Biochemist: Which surface of the target, a NIPSNAP domain-containing protein from Chloroflexota, does this antibody Fv cover?

Structural biologist: Mainly the end of a helix and the loop after it, plus part of a second helix. All structures and effects on binding here are computed predictions, not laboratory measurements.

Biochemist: The target is: MLFMLKETWPTKSSVDVGKVAVQILSMPLPSYVKMYGPFVTLGGDGIKVYTVYDAEKGHEEEWHKELMKQQAEHFGIEGFKSSVEVVLSVQDALPLVGLSL

The starting Fv is: VH: EVQLQESGPSLVKPSQTLSLTCSVTGDLVSSGVWSWIRKFPGNKLEYMGYISSDGRTYYHPSLKSRISITRDTSKNQYYLQLNSVTTEDTATYYCASEITLVWGAGTTVTVSS VL: DIVLTQSPATLSVTPGDSVSLSCRASQSVSFVLHWYQQKSHESPRLLIKYASILESGIPSRFSGSGSGTDFTLSINSVETEDFGMYFCQQMNQVPVTFGGGTKLEIK

Structure prediction before any mutation:
């Protein structure tokens, strides 16, 4: 199952976000999760980061809870926002509309 | 400036429990992520596990039946316990900070009759 | 487990040579790869963190590059103090794994 993590924060909060990021990165991912990214862009609202996680079947809820816990580590950082969405690969999405690659 | 120092026995008999202490200065064991790593004869490194700031642990799957990592925040120390050792557990043992990636000096432990 | 393959196993050079050491991962480790130097009877010394960030106090002749599966440690103009073992470590995913090392030795 693919999870899309989107994070945004104002540039002035970058040091505080960076401290949390190092804390999270000091704990490696579970063996049942692959990470793609993070990918960073700068916008009018500050910094925006996209990360995709692929959790193995049977571990989806466990990984979702861990992601939510990691986002909670940003509590109190001014202007920090995040969202987690379940997304599909194109290979998984096309059959839902009767197509294939 | 974080510094780590391992202490414990240099010789342990087979089937006994290996117990090591990591003493930390320049940072708090109650914050951060703290690990144990060992280097075998022949220079192979194995990451044994960690204890995080909230006391959560991770153990290498090959060790999880025998390993325990604990801490005493009042002493600013954390500990390795490895049960039922064999000669295959002969190694140099390091403690390390996963936040700063600083390692201790290492302590060599020989498992022998 | 993510296997880190370092090449060459041994690199013999004359001081003043510039060298590159390779670390290749069996699957992506993103940017979460660290480089260490270890001399005989010493603990590992962090050189490069997160693929490309030079650790404070490390000479600027050391640099790191790469992401995903292919990583390089470069040493411009090797000095006599640089001889020893070099390891990569991935911390992207458990189990945390290390490369087999590259021995940098005098020719």
């Amino acid at each position: 199952m693919l999870f899309m993590l989107k994070e945004t924060w104002p540039t002035k909060s970058s040091v505080d976000v960076g401290k949390v990021a190092v804390q999270i990165l000091s704990m490696p991912l579970p063996s049942y999760v692959k990470m793609y990214g993070p990918f960073v862009t700068l916008g009018g609202d500050g910094i925006k980061v996209y990360t995709v996680y692929d959790a193995e079947k049977g571990h989806e809820e466990e990984w979702h809870k861990e992601l939510m816990k990691q986002q909670a580590e940003h509590f109190g950082i001014e202007g920090f926002k995040s969202s987690v969405e379940v997304v599909l690969s194109v290979q998984d999405a096309l059959p839902l509309v009767g197509l294939s690659l | 400036e974080v510094q780590l120092q391992e202490s414990g026995p240099s010789l342990v008999k087979p089937s006994q429990t290996l117990s090591l202490t990591c003493s930390v200065t320049g940072d708090l064991v109650s914050s951060g992520v703290w690990s144990w790593i060992r280097k075998f004869p022949g220079n192979k490194l194995e990451y044994m596990g960690y204890i995080s700031s909230d006391g959560r642990t991770y153990y290498h799957p090959s060790l999880k039946s025998r390993i325990s990592i604990t801490r005493d925040t009042s002493k600013n120390q954390y500990y390795l316990q490895l049960n039922s050792v064999t000669t295959e557990d002969t190694a140099t043992y390091y403690c390390a900070s996963e936040i700063t990636l600083v390692w201790g000096a290492g302590t060599t432990v020989t498992v022998s009759s | 487990d993510i296997v880190l393959t370092q090449s060459p196993a041994t690199l013999s050079v004359t001081p003043g040579d510039s060298v590159s050491l390779s670390c290749r991962a069996s699957q992506s480790v993103s940017f979460v790869l660290h480089w260490y130097q270890q001399k005989s009877h010493e603990s590992p010394r962090l050189l490069i963190k997160y693929a490309s960030i030079l650790e404070s106090g490390i000479p600027s002749r050391f640099s790191g590059s790469g992401s995903g599966t292919d990583f390089t440690l470069s040493i411009n103009s090797v000095e006599t103090e640089d001889f020893g073992m070099y390891f990569c470590q991935q911390m992207n995913q458990v189990p945390v794994t290390f490369g087999g090392g590259t021995k940098l030795e005098i020719k």

Numbering is sequential along each chain. HC and LC mark the antibody's heavy and light chains; unmarked residues are the target's. What does the first round, LC S30K, Q93R and V94N, disturb?

Structural biologist: LC S30 hydrogen-bonds to the G37 backbone. LC Q93 rests on L29 and S31 and bonds to the backbone of P30, S31 and V33. LC V94 lies against P28 and P30, pairing backbones with L29. Predicted affinity falls sharply. No reliable pose emerges, so blame cannot be assigned, and the starting design remains the parent sequence.

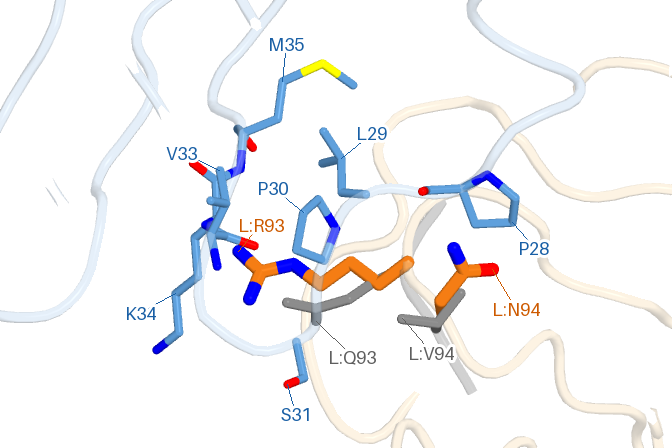
LC Q93R and V94N overlaid on the parent's pose near P28–M35, with old side chains gray, new ones orange and target residues blue. Throughout, dashed lines are the polar contacts of just the one model drawn; the text counts only contacts that most of the models share.

Biochemist: What about HC E98Q, in CDR-H3?

Structural biologist: The glutamate sits against S26. The variant ranks far higher and becomes the parent sequence. Glutamine keeps that contact and hydrogen-bonds to the S26 backbone, although HC I99 loosens from V22 and LC M91 from P28. An amide can donate to a backbone carbonyl, which a charged carboxylate cannot, and it probably costs less to bury.

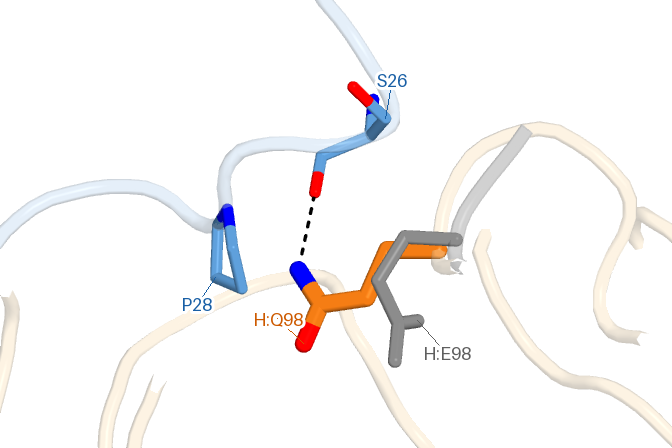
HC E98Q beside S26 and P28.

Biochemist: Next come LC S30Y, V32Y and Q93L.

Structural biologist: LC S30 holds the G37 backbone, LC V32 grazes L25, and LC Q93 bonds along the loop. Predicted binding is much weaker, with no dependable pose. Leucine cannot make glutamine's side-chain hydrogen bonds, but the tyrosines could also be responsible.

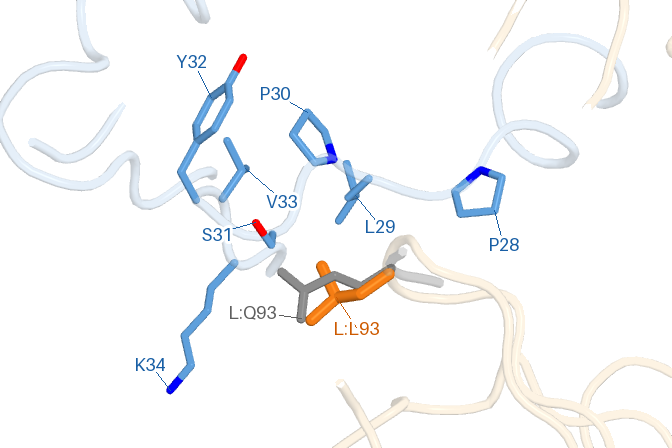
LC Q93L alongside P28–K34.

Biochemist: And HC I99L and T100N with LC N92L?

Structural biologist: HC I99 only brushes V22, Q23 and S26, HC T100 makes no lasting contact, and LC N92 pairs backbones with L29. This set comes out ahead in the prediction, and all three substitutions join the parent sequence. HC L99 settles against those helix residues, while HC N100 stays uninvolved. LC L92 keeps the pairing and adds contact with L29 and M35, though LC Q93 loses its S31 bond. Better nonpolar packing plausibly helps, but no substitution can be credited alone.

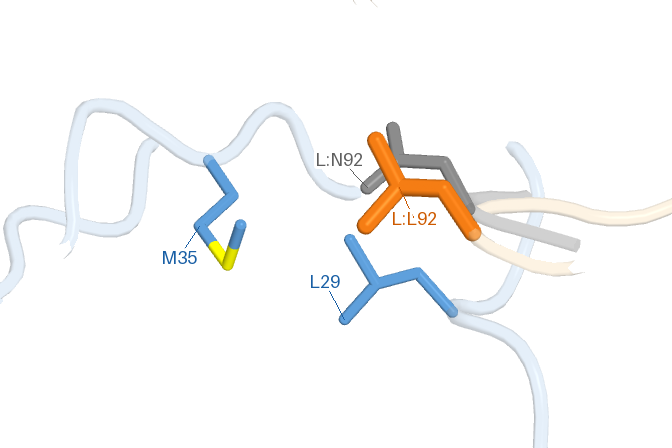
LC N92L with L29 and M35.

Biochemist: Does HC S52N matter?

Structural biologist: The serine scarcely reaches M27. Predicted affinity is essentially unchanged, so serine stays. Asparagine does lean on M27, but a polar group against methionine may offer little.

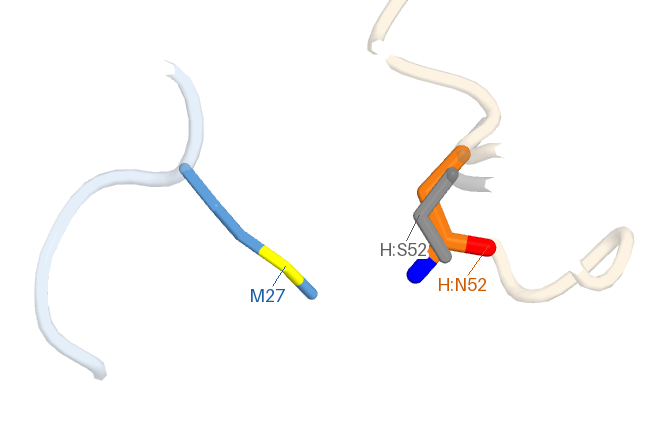
HC S52N next to M27.

Biochemist: Suppose we combine HC L99I with LC L92I and Q93H.

Structural biologist: HC L99 covers V22, Q23 and S26; LC L92 covers L29 and M35; LC Q93 touches L29 and S31 and bonds to the P30 and V33 backbone. The combination ranks lower. LC I92 preserves leucine's contacts, but HC I99 loses V22, and LC H93 keeps only L29 and the V33 bond. The thinner hold on the loop is a possible cause.

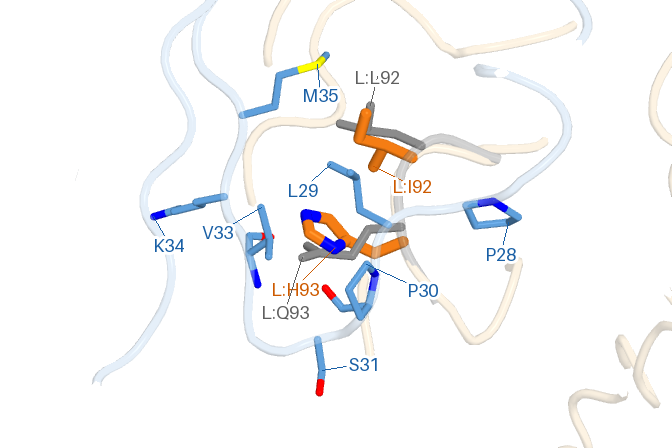
LC Q93H and L92I along P28–M35.

Biochemist: What happens with HC D54L?

Structural biologist: The aspartate forms a salt bridge with K69 on the second helix. Predicted affinity falls. Leucine hardly meets the lysine and cannot balance its charge, which probably explains the loss.

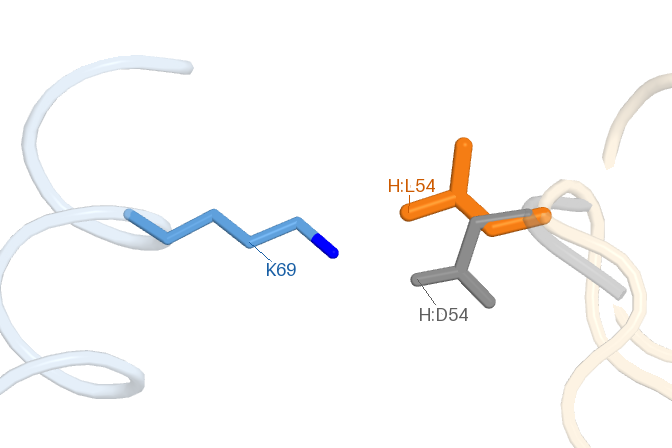
HC D54L near K69.

Biochemist: And HC L99T?

Structural biologist: Leucine lies across V22, Q23 and S26. The variant ranks about level, and leucine is retained. Threonine trades that packing for a hydrogen bond to S26, which may compensate.

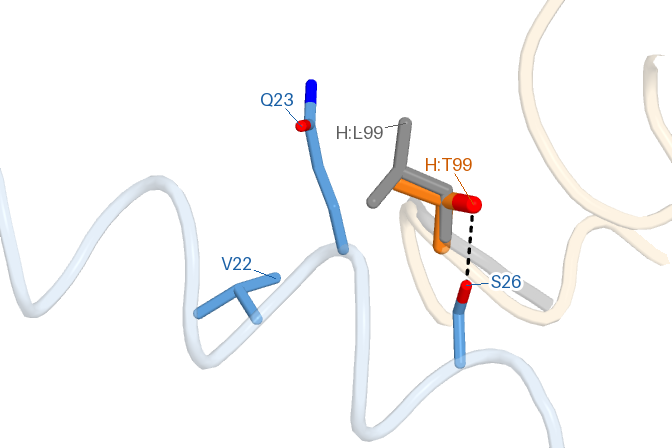
HC L99T with V22, Q23 and S26.

Biochemist: How does HC S52A fare?

Structural biologist: It replaces the serine at the fringe of M27, and predicted binding holds steady. Alanine is just as marginal there, suggesting the hydroxyl contributes little. The parent sequence stands.

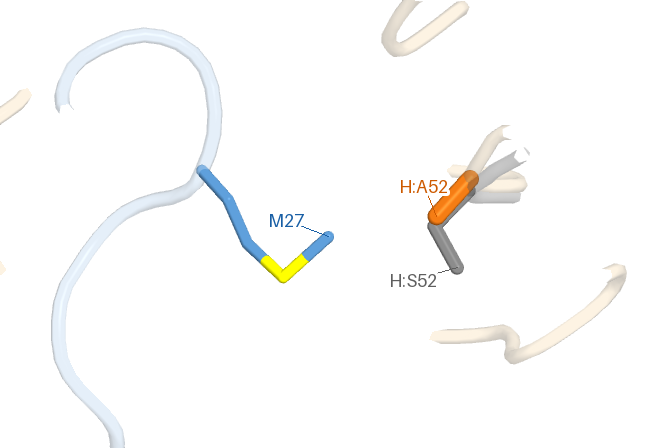
HC S52A beside M27.

Biochemist: Could HC L99R alter the helix contact?

Structural biologist: It removes the leucine covering V22, Q23 and S26, yet comes out about even in the prediction and is not adopted. Arginine hydrogen-bonds to Q23 instead. The site seems open enough for a long, charged side chain.

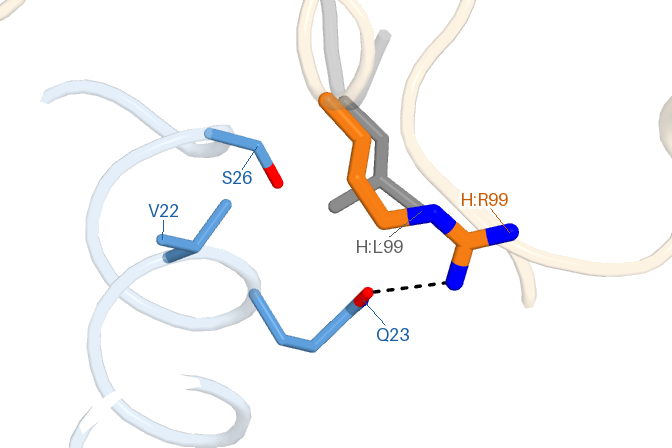
HC L99R near V22, Q23 and S26.

Biochemist: Over in CDR-L3, what about LC M91W?

Structural biologist: Methionine rests on S26. Predicted affinity falls steeply. Tryptophan bonds to the L25 and S26 backbone and contacts S26 and P28, but the salt bridges from HC D54 to K69 and HC R56 to E66 vanish, as does the HC Q98 bond to S26. The bulky ring probably shifts the target away from the HC, so local gains cost more elsewhere.

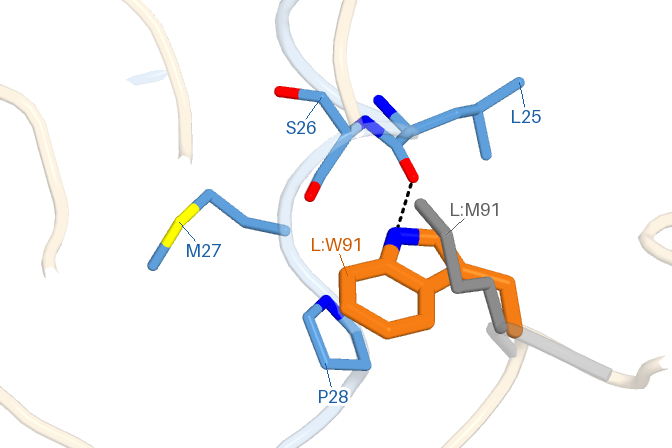
LC M91W alongside L25–P28.

Biochemist: Then HC V33P and L99I with LC L92N?

Structural biologist: HC V33 touches S26 and M27, HC L99 the helix, and LC L92 both L29 and M35. This variant comes out behind in the prediction. Proline keeps valine's contacts, but HC I99 only skims the helix, LC N92 retains just the backbone pairing, and HC Q98 stops packing against S26. LC Q93 regains its S31 bond. Looser packing overall may be the cause.

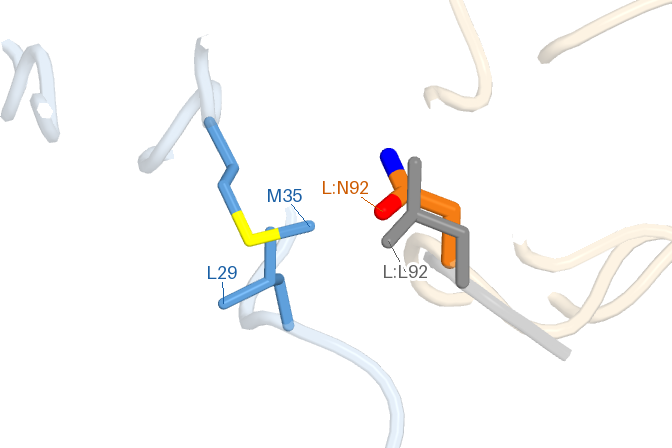
LC L92N with L29 and M35.

Biochemist: What of HC Q98L with LC Q93V and V94I?

Structural biologist: The glutamines bond to target backbone, HC Q98 at S26 and LC Q93 at P30 and V33, while LC V94 sits against P28 and P30. The design ranks far lower and has no trustworthy pose. Losing the amides is a plausible reason, though the larger isoleucine could contribute.

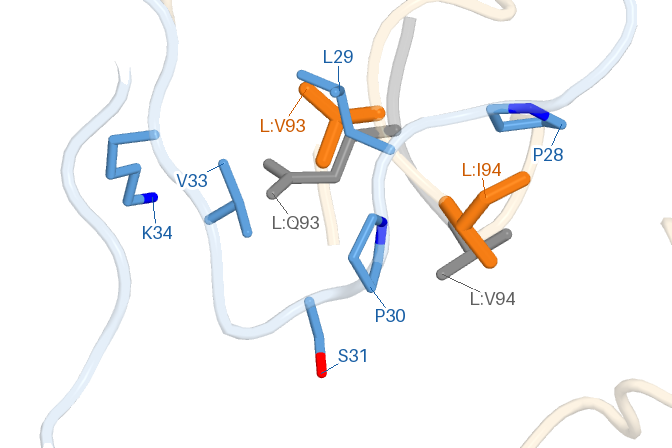
LC V94I and Q93V overlaid on the parent's pose near P28–K34.

Biochemist: And LC M91Q?

Structural biologist: Again the methionine on S26 goes. Predicted affinity scarcely moves, so the parent sequence is kept. Glutamine bonds to the L25 backbone instead. Compared with tryptophan, this suggests size matters more than polarity here.

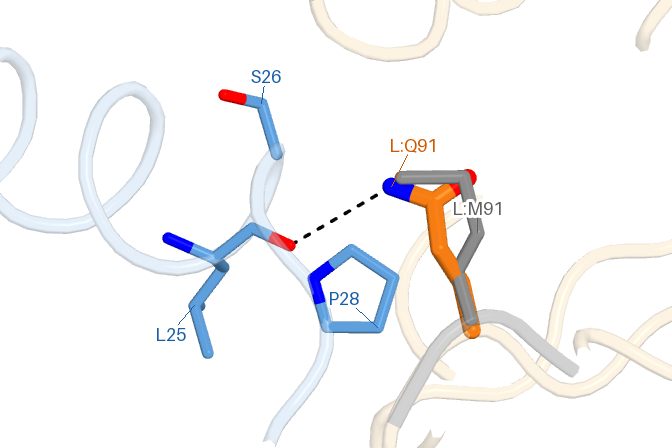
LC M91Q with L25, S26 and P28.

Biochemist: What does LC Q93F do on its own?

Structural biologist: It replaces the glutamine lying on L29 and S31 and bonded to P30 and V33. Predicted binding is far weaker, and no convincing pose is found. This time the position is isolated. A phenyl ring cannot satisfy those backbone groups and may not fit.

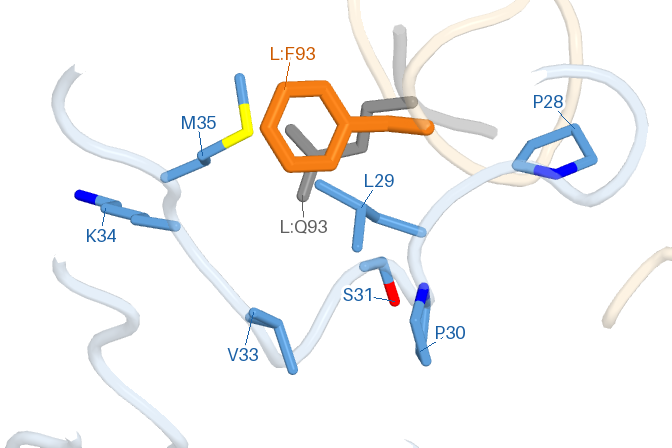
LC Q93F along P28–M35.

Biochemist: How about HC D54E?

Structural biologist: Aspartate pairs with K69. The variant ranks much the same, and aspartate stays. Glutamate preserves the salt bridge, so the extra length appears tolerable.

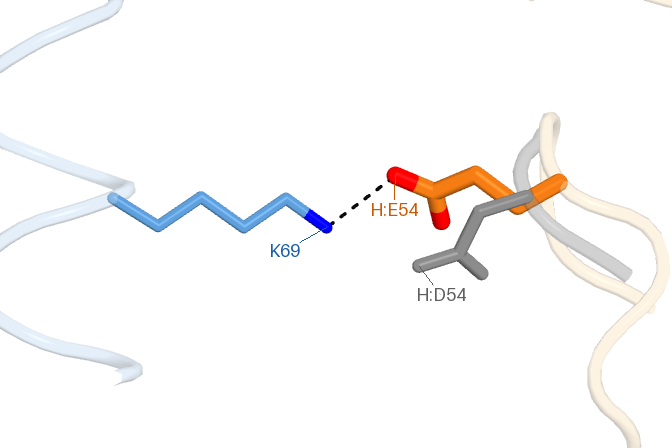
HC D54E beside K69.

Biochemist: And HC L99E?

Structural biologist: Leucine spans V22, Q23 and S26. Predicted binding is about as strong as before, and nothing is carried forward. Glutamate still lies against Q23 and S26, and this position apparently accepts either charge.

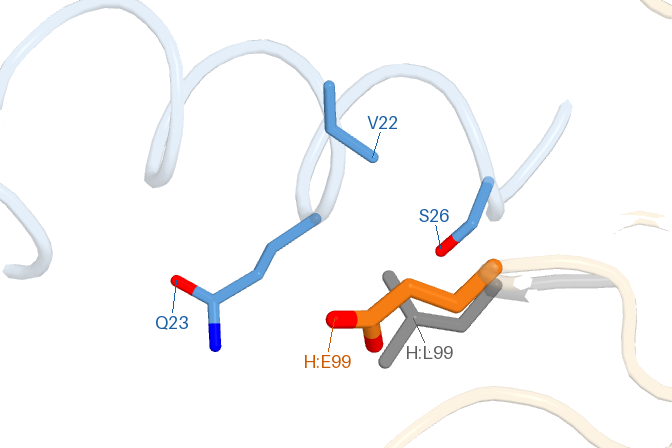
HC L99E with V22, Q23 and S26.

Biochemist: What follows from HC D54T?

Structural biologist: The aspartate bridging to K69 is replaced, and the design ranks lower. Threonine finds no stable target contact. Alongside leucine and glutamate, that points to negative charge, rather than mere polarity, as the useful property.

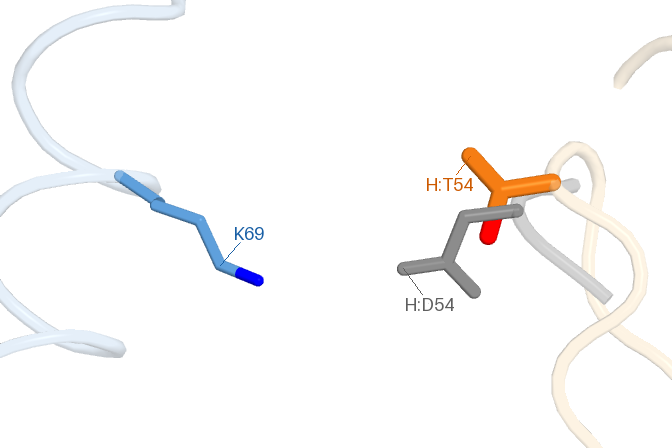
HC D54T near K69.

Biochemist: Which design is best overall?

Structural biologist: The one carrying HC E98Q, I99L and T100N with LC N92L. It ranks far higher than the start, with a confidently predicted interface.

Its sequence is: VH: EVQLQESGPSLVKPSQTLSLTCSVTGDLVSSGVWSWIRKFPGNKLEYMGYISSDGRTYYHPSLKSRISITRDTSKNQYYLQLNSVTTEDTATYYCASQLNLVWGAGTTVTVSS VL: DIVLTQSPATLSVTPGDSVSLSCRASQSVSFVLHWYQQKSHESPRLLIKYASILESGIPSRFSGSGSGTDFTLSINSVETEDFGMYFCQQMLQVPVTFGGGTKLEIK

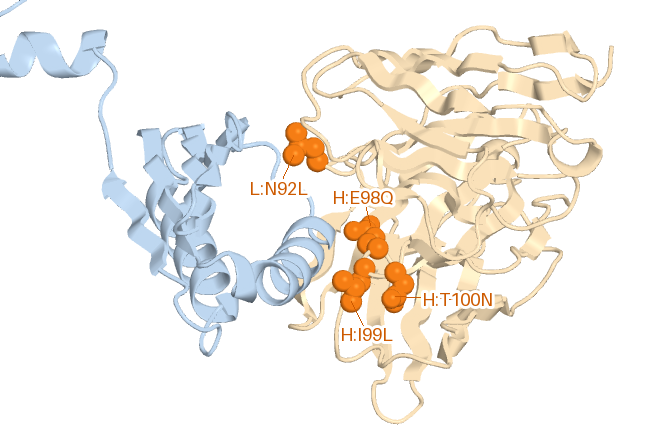
The final complex, with the target pale blue, the binder pale orange and side chains differing from the start as orange spheres.

Biochemist: So what does this target want?

Structural biologist: The predictions favor amides that meet its exposed backbone: glutamine at HC 98 for S26 and at LC 93 for P30 and V33. They favor an acid at HC 54 facing K69, beside the HC R56 salt bridge to E66. LC 92 and 94 pair backbones with L29, and nonpolar side chains there seem to suit L29, M35, P28 and P30, although neither position is varied alone. HC 52 and 99 are permissive, and LC 91 accepts a slender methionine or glutamine. The predictions argue against a bulky ring at LC 91, giving up glutamine at LC 93, or neutralizing HC 54.